# Mutating a minibinder against a TetR/AcrR family regulator

The binder covers a helical surface on its target, a TetR/AcrR family transcriptional regulator from Mucilaginibacter. Threonines and a few hydrophobic side chains line this surface, with lysines and an aspartate toward one end and a pair of aspartates toward the other. The binder, an 86-residue minibinder, meets it mainly with its first helix.

Target sequence: MSKAEEKKQHIIERAAILFNEKGIAGTSVDEIIAAANTSKGCFYGHFESKEEIAQDAVDLLFKKLTDRRTITFNKHTTAIAKLGAFMDNNKNPLASYIDGGCPIVNFSTEADDTNPVIKKKVKTMVDTTISLFTNIIQDGIDSGELSDTIIPNEFATRMLVSIEGANAICRVLNSTKPMLMTINSLKAELASYAKVTQNL

Starting binder sequence: NYDDYDPGNESSAINAIQMALLIFVYSPEPNASEFVAFIRRVLAGTDSLRVKEAAAKALYDYLDAREPSPEVLAALLEVLEDIERS

Structure prediction before any mutation:
């Protein structure tokens, strides 16, 4: 990366933190400039508006989530282990991987009625995440790990909805208990679909 | 790595396509040519309708999420035509 590209990336990184903590509407360009230790001239040399950088910032945050999921799934071979590890990554919403809470929750609620560009980015993330979990479960069925009585899209959708809902609720309550209850229930349900393994 | 998948396994190929979509859509430097090349490599290794449908959806979602790309659109239309012939 050139020095200009590195500076642009640094401004995006600082803006993404602010947007995830305070919202896009709740963050001023002056706050971004201050957080990035830059100038108005430098900022407007890279971006025409807050709305332009918001797209790049949301992309950066969703890339961080994608990279973490890739690492997590690559450490495991079974559907139960992969989804269990994903759930365990979410067990402490009060010390979240990304400061300010889950970007999926945060940008869903801010953008859904007011920002069609950001809404579309969130929709792609949600749809593809559900599809990815669905196919992890289908792999489990195909390999003989899981009973075909599980409905993969329904479980995947409920898991994501429940985890994201608990992310938001835990932060309001200053308690991890709603998330731990949610994860324990989802793990128990997923495990109930496990086929009995016979000893060789 | 999205490209480390089992080409003989339908669900593995679909997972690779979906992971690639997330990586390319949210990349700070998107590379439409590389995404299309990956999709074509996956499709060259299979006759599966489910994999073709997943590839078409991923190409469509890329167009919907990023700036228009004639290359991605051409690939999408190619896959949709191939699905119709199946």

All structures and binding effects here are computed, and only experiments could confirm them. Each variant carries one mutation in the best binder so far, called the incumbent, and is judged against it.

1. The way I read the prediction, Tyr26 to Met is a large loss for binding. On binder helix 1, the tyrosine rests against target Asp59, Phe62, Lys63 and Met125 and hydrogen-bonds to the backbone of Lys121 and Met125. With methionine, no reliable complex emerges, perhaps because both ring and hydroxyl are gone.

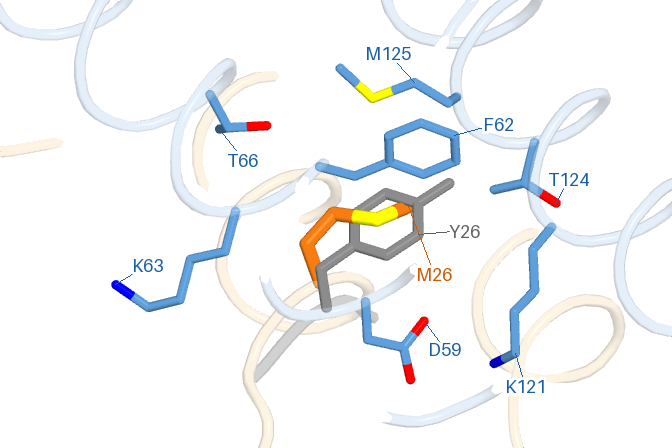
Binder Tyr26 (gray) to Met (orange), with target residues in blue, including Phe62, Lys63, Lys121 and Met125. Dashes in these pictures mark polar contacts in a single prediction; some don't hold up in repeat predictions, and the text doesn't count them.

2. The sequence containing Asn15 to Ala is predicted to bind more tightly. The helix 1 asparagine leans on target Asn135, whereas alanine only grazes Leu132 and Asn135. Elsewhere, binder Met19 gains contact with target Phe73, binder Ser11 with target Gln138, and binder Asn1 forms a backbone hydrogen bond to target Asn74, although binder Gln18 loses its bond to the target's Leu132 backbone. The smaller side chain may let the helix settle more comfortably. This variant becomes the incumbent.

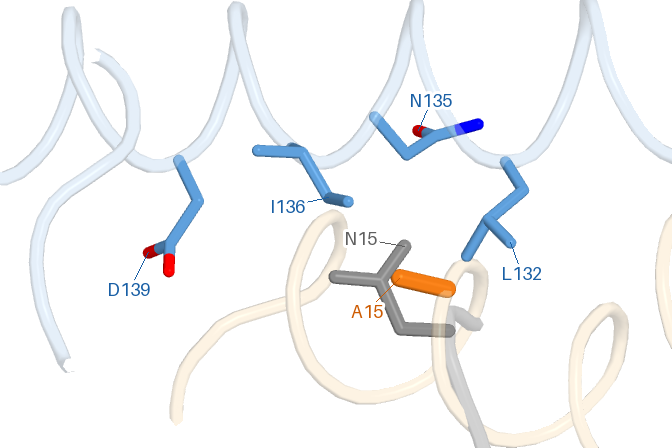
Binder Asn15 to Ala, with target Leu132, Asn135, Ile136 and Asp139.

3. Asn9 to Tyr in the binder greatly weakens predicted binding. This loop asparagine hydrogen-bonds to target Asp139, and the tyrosine variant cannot be placed with confidence. A long aromatic side chain probably cannot present a donor where the short amide does.

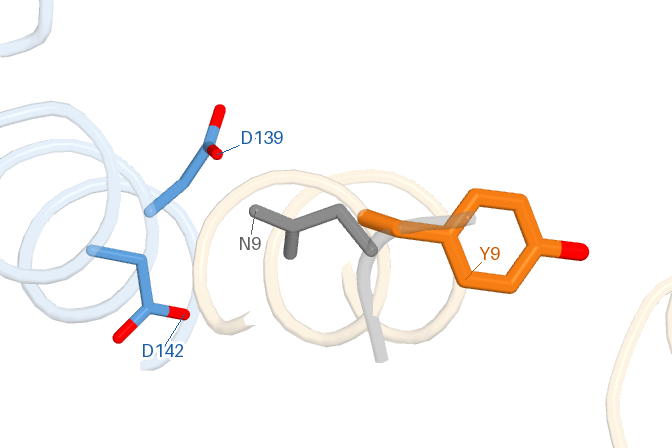
Binder Asn9 to Tyr, overlaid on the incumbent's pose, with target Asp139 and Asp142.

4. The Asn1 to Gly variant is expected to bind about as well as the incumbent. The binder's first residue gives up its backbone hydrogen bond to target Asn74, and glycine merely brushes Thr70 and Asn74. A bond at a potentially mobile chain end may be worth little. Asn1 stays.

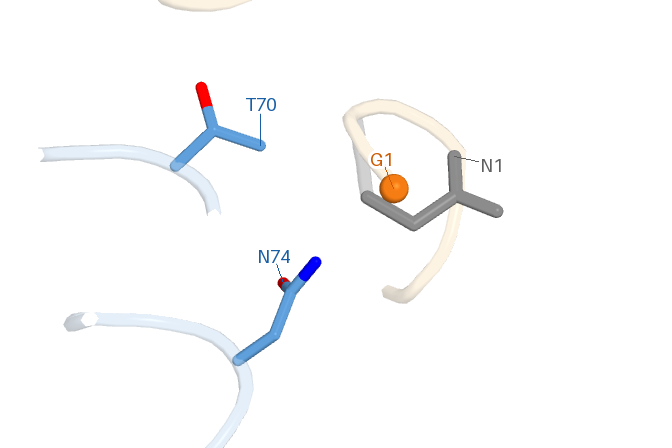
Binder Asn1 to Gly, with target Thr70 and Asn74.

5. The Ser11 to Tyr variant is predicted to lose much of its affinity. Early in helix 1, the serine nestles against target Gln138 and Asp139 and hydrogen-bonds to Asp142. Tyrosine yields no dependable binding arrangement. It also has a hydroxyl, but carries it on a ring that may be too bulky here.

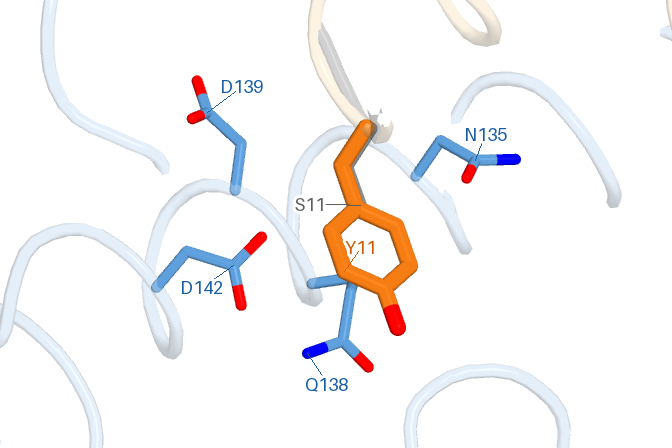
Binder Ser11 to Tyr, overlaid on the incumbent's pose, with target Gln138, Asp139 and Asp142.

6. For the Ile14 to Gln variant, the computed strength of binding grows. Both side chains lie against target Asn135 from helix 1. The new contacts appear one turn along, where binder Gln18 regains its hydrogen bond to the target's Leu132 backbone and adds one to Asn135. A polar neighbor may help position Gln18, making the benefit indirect. Gln14 joins Ala15 in the incumbent.

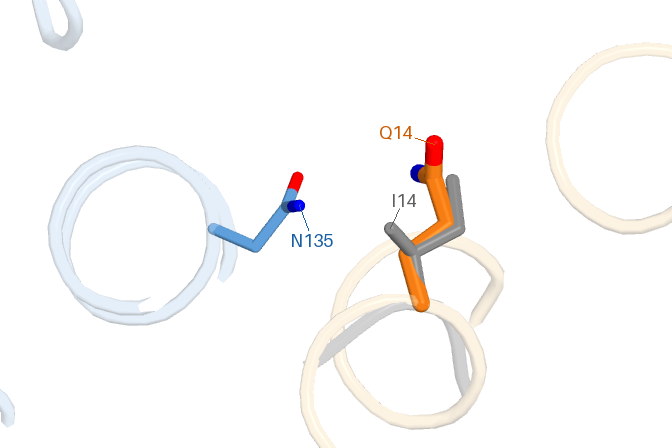
Binder Ile14 to Gln, with target Asn135.

7. As I see the prediction, Gln14 to Glu is a loss for binding. Glutamate keeps the contact with target Asn135 and even adds a hydrogen bond to it, so the contacts do not explain the result. One possibility is that negative charge is unwelcome toward the acidic end of the site. Gln14 stays.

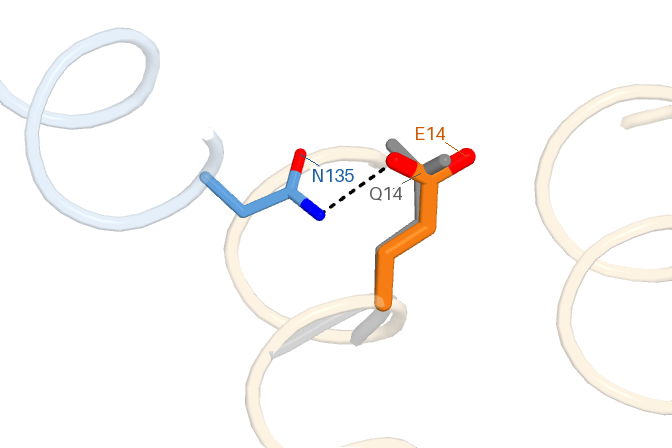
Binder Gln14 to Glu, with target Asn135.

8. The sequence containing Tyr26 to Asn is modelled as binding far more loosely. No convincing complex is found. Asparagine can form hydrogen bonds, but it is probably too short to reach the target backbone at Lys121 and Met125 or to replace the ring against Phe62.

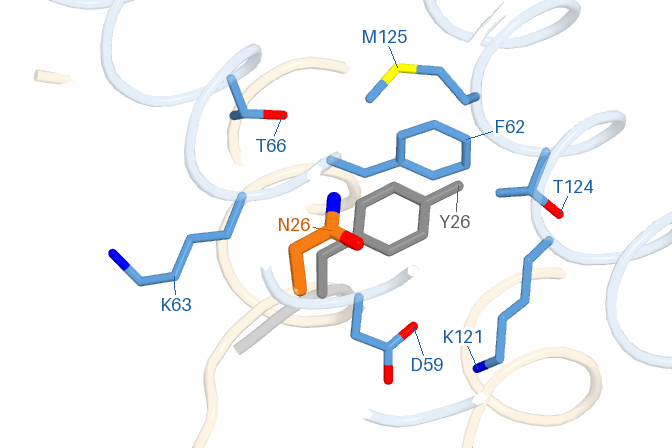
Binder Tyr26 to Asn, overlaid on the incumbent's pose, with target Phe62, Lys63, Lys121 and Met125.

9. Asn1 to Glu in the binder leaves predicted binding about as it is. The backbone hydrogen bond to target Asn74 gives way to a glancing contact. As with glycine, this suggests that the terminus contributes little, and the mutation is not kept.

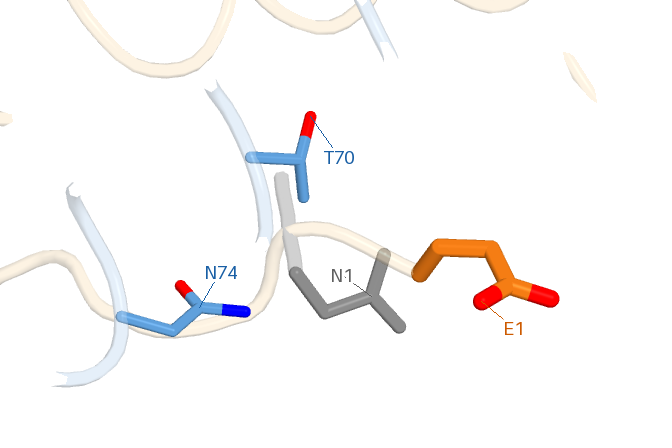
Binder Asn1 to Glu, with target Thr70 and Asn74.

10. The Ser11 to Glu variant is expected to bind far less avidly than the incumbent. Glutamate still touches target Gln138 and Asp139, but serine's hydrogen bond to Asp142 is replaced by two negative charges in close approach. Repulsion, the lost donor and the added size could all contribute.

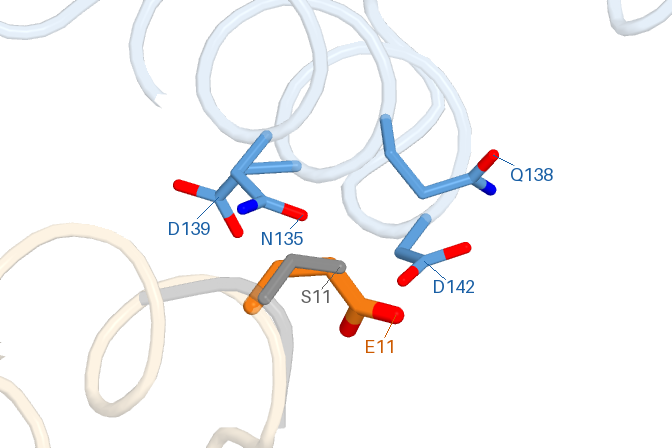
Binder Ser11 to Glu, with target Gln138, Asp139 and Asp142.

11. The Ala15 to Asp variant is predicted to lose affinity sharply. Alanine makes only light contact with target Leu132 and Asn135, and with aspartate the binder's placement becomes uncertain. Since asparagine also fares worse than alanine, space here seems limited, and burying a charge would add a further cost.

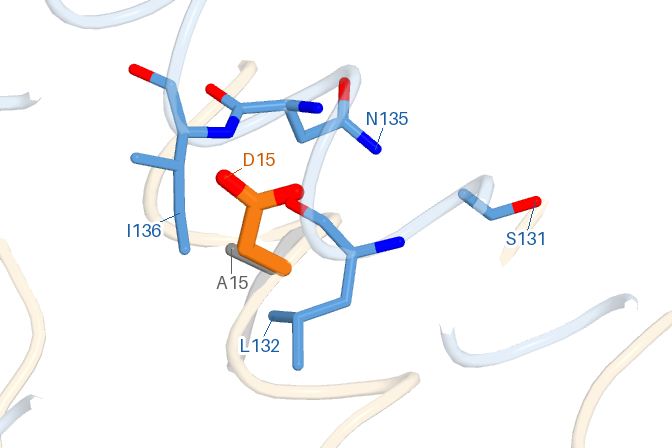
Binder Ala15 to Asp, overlaid on the incumbent's pose, with target Leu132 and Asn135.

12. For the Tyr26 to Arg variant, the computed strength of binding shrinks greatly. Arginine could in principle pair with target Asp59, yet no trustworthy complex results. Its flexible, charged chain is presumably a poor substitute for a rigid ring against target Phe62 and Met125.

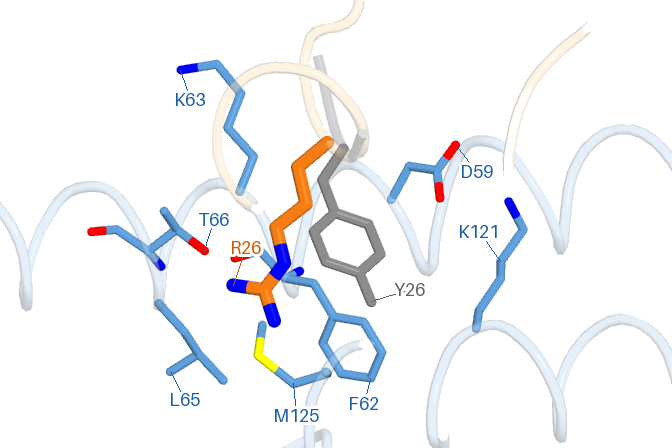
Binder Tyr26 to Arg, overlaid on the incumbent's pose, with target Asp59, Phe62, Lys63 and Met125.

13. To my eye, Asp64 to Tyr is a predicted loss for binding. On binder helix 3, the aspartate both touches target Lys120 and forms a salt bridge with it. Tyrosine preserves the contact without the bridge, which suggests that the charge pairing is what matters.

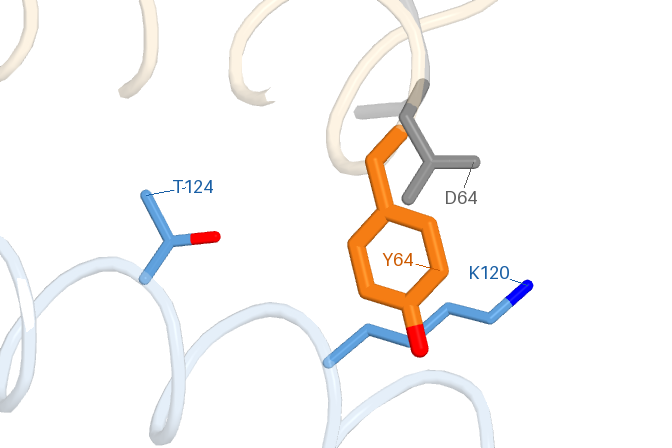
Binder Asp64 to Tyr, with target Lys120 and Thr124.

14. The sequence containing Ser11 to Asn is predicted to bind more loosely. Asparagine retains the contacts with target Gln138 and Asp139 and the hydrogen bond to Asp142, so no missing contact accounts for the drop. The loss is milder than with tyrosine or glutamate, consistent with a site that prefers a very small donor.

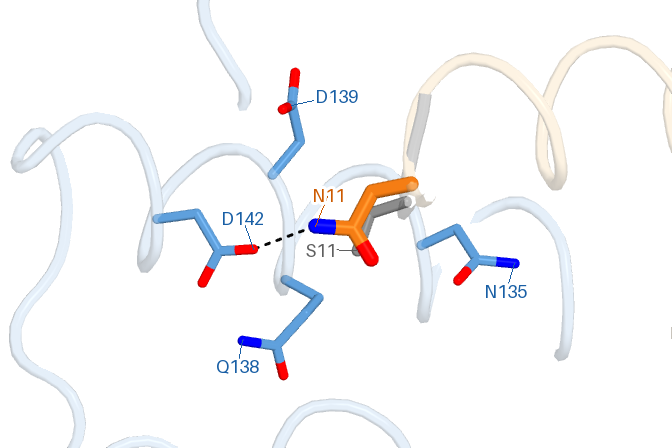
Binder Ser11 to Asn, with target Gln138, Asp139 and Asp142.

15. Tyr26 to Ile in the binder severely weakens modelled binding. The variant has no well-defined position on the target. Isoleucine is hydrophobic, but it lacks tyrosine's flat shape and its hydroxyl for the target's Lys121 and Met125 backbone, so hydrophobicity alone appears insufficient.

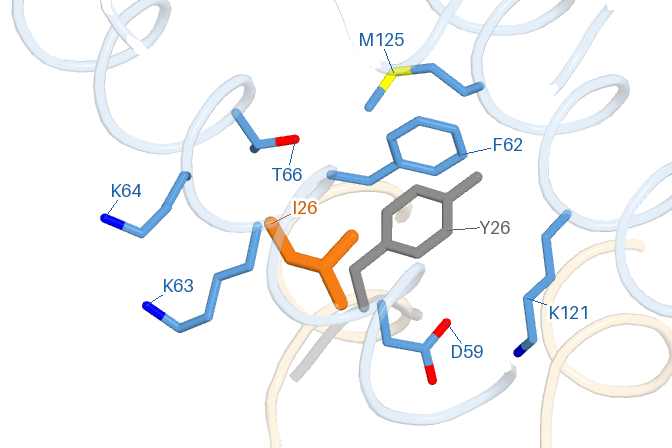
Binder Tyr26 to Ile, overlaid on the incumbent's pose, with target Phe62, Lys63, Lys121 and Met125.

16. The Lys57 to Tyr variant is expected to lose a great deal of affinity. The helix 3 lysine forms a salt bridge with target Asp127, and with tyrosine the complex cannot be modelled reliably. The lost charge pair is a plausible cause, though the ring's bulk may also interfere.

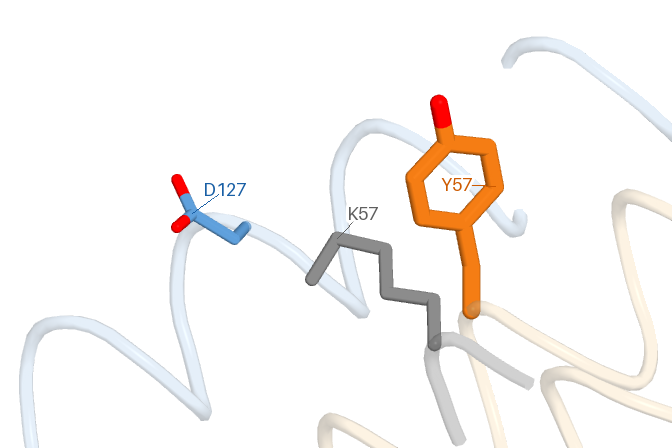
Binder Lys57 to Tyr, overlaid on the incumbent's pose, with target Asp127.

The best design is variant 6, which combines Asn15 to Ala with Ile14 to Gln. It is predicted to bind far better than the starting binder, and its interface is modelled with confidence.

Final binder sequence: NYDDYDPGNESSAQAAIQMALLIFVYSPEPNASEFVAFIRRVLAGTDSLRVKEAAAKALYDYLDAREPSPEVLAALLEVLEDIERS

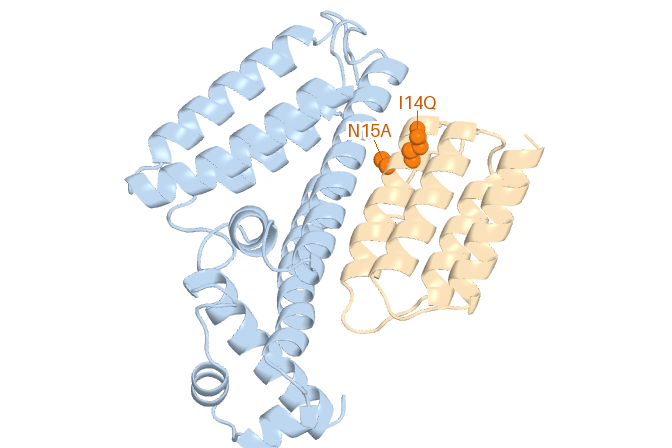
The whole final complex, with the target pale blue, the binder pale orange and the mutated side chains, Gln14 and Ala15, as orange spheres.

The predictions favor a binder whose first helix carries most of the interface. At one end, position 26 calls for tyrosine, which offers both a ring and a hydroxyl; methionine, asparagine, arginine and isoleucine all fall far short. At the other, small hydrogen-bond donors, Asn9 and Ser11, suit target Asp139 and Asp142. Between them, the predictions prefer a small alanine at 15 and a neutral glutamine at 14, near the hydrogen-bonding Gln18. Binder Met19, Leu21 and Leu22 cover the target's threonines and hydrophobic residues, though no variant tests them.

On helix 3, the predictions favor keeping Lys57 and Asp64 opposite target Asp127 and Lys120, while the binder's first residue tolerates both changes tried. They argue against acidic side chains at binder positions 11, 14 and 15, bulky rings at 9 and 11, and trading either helix 3 salt bridge for a tyrosine.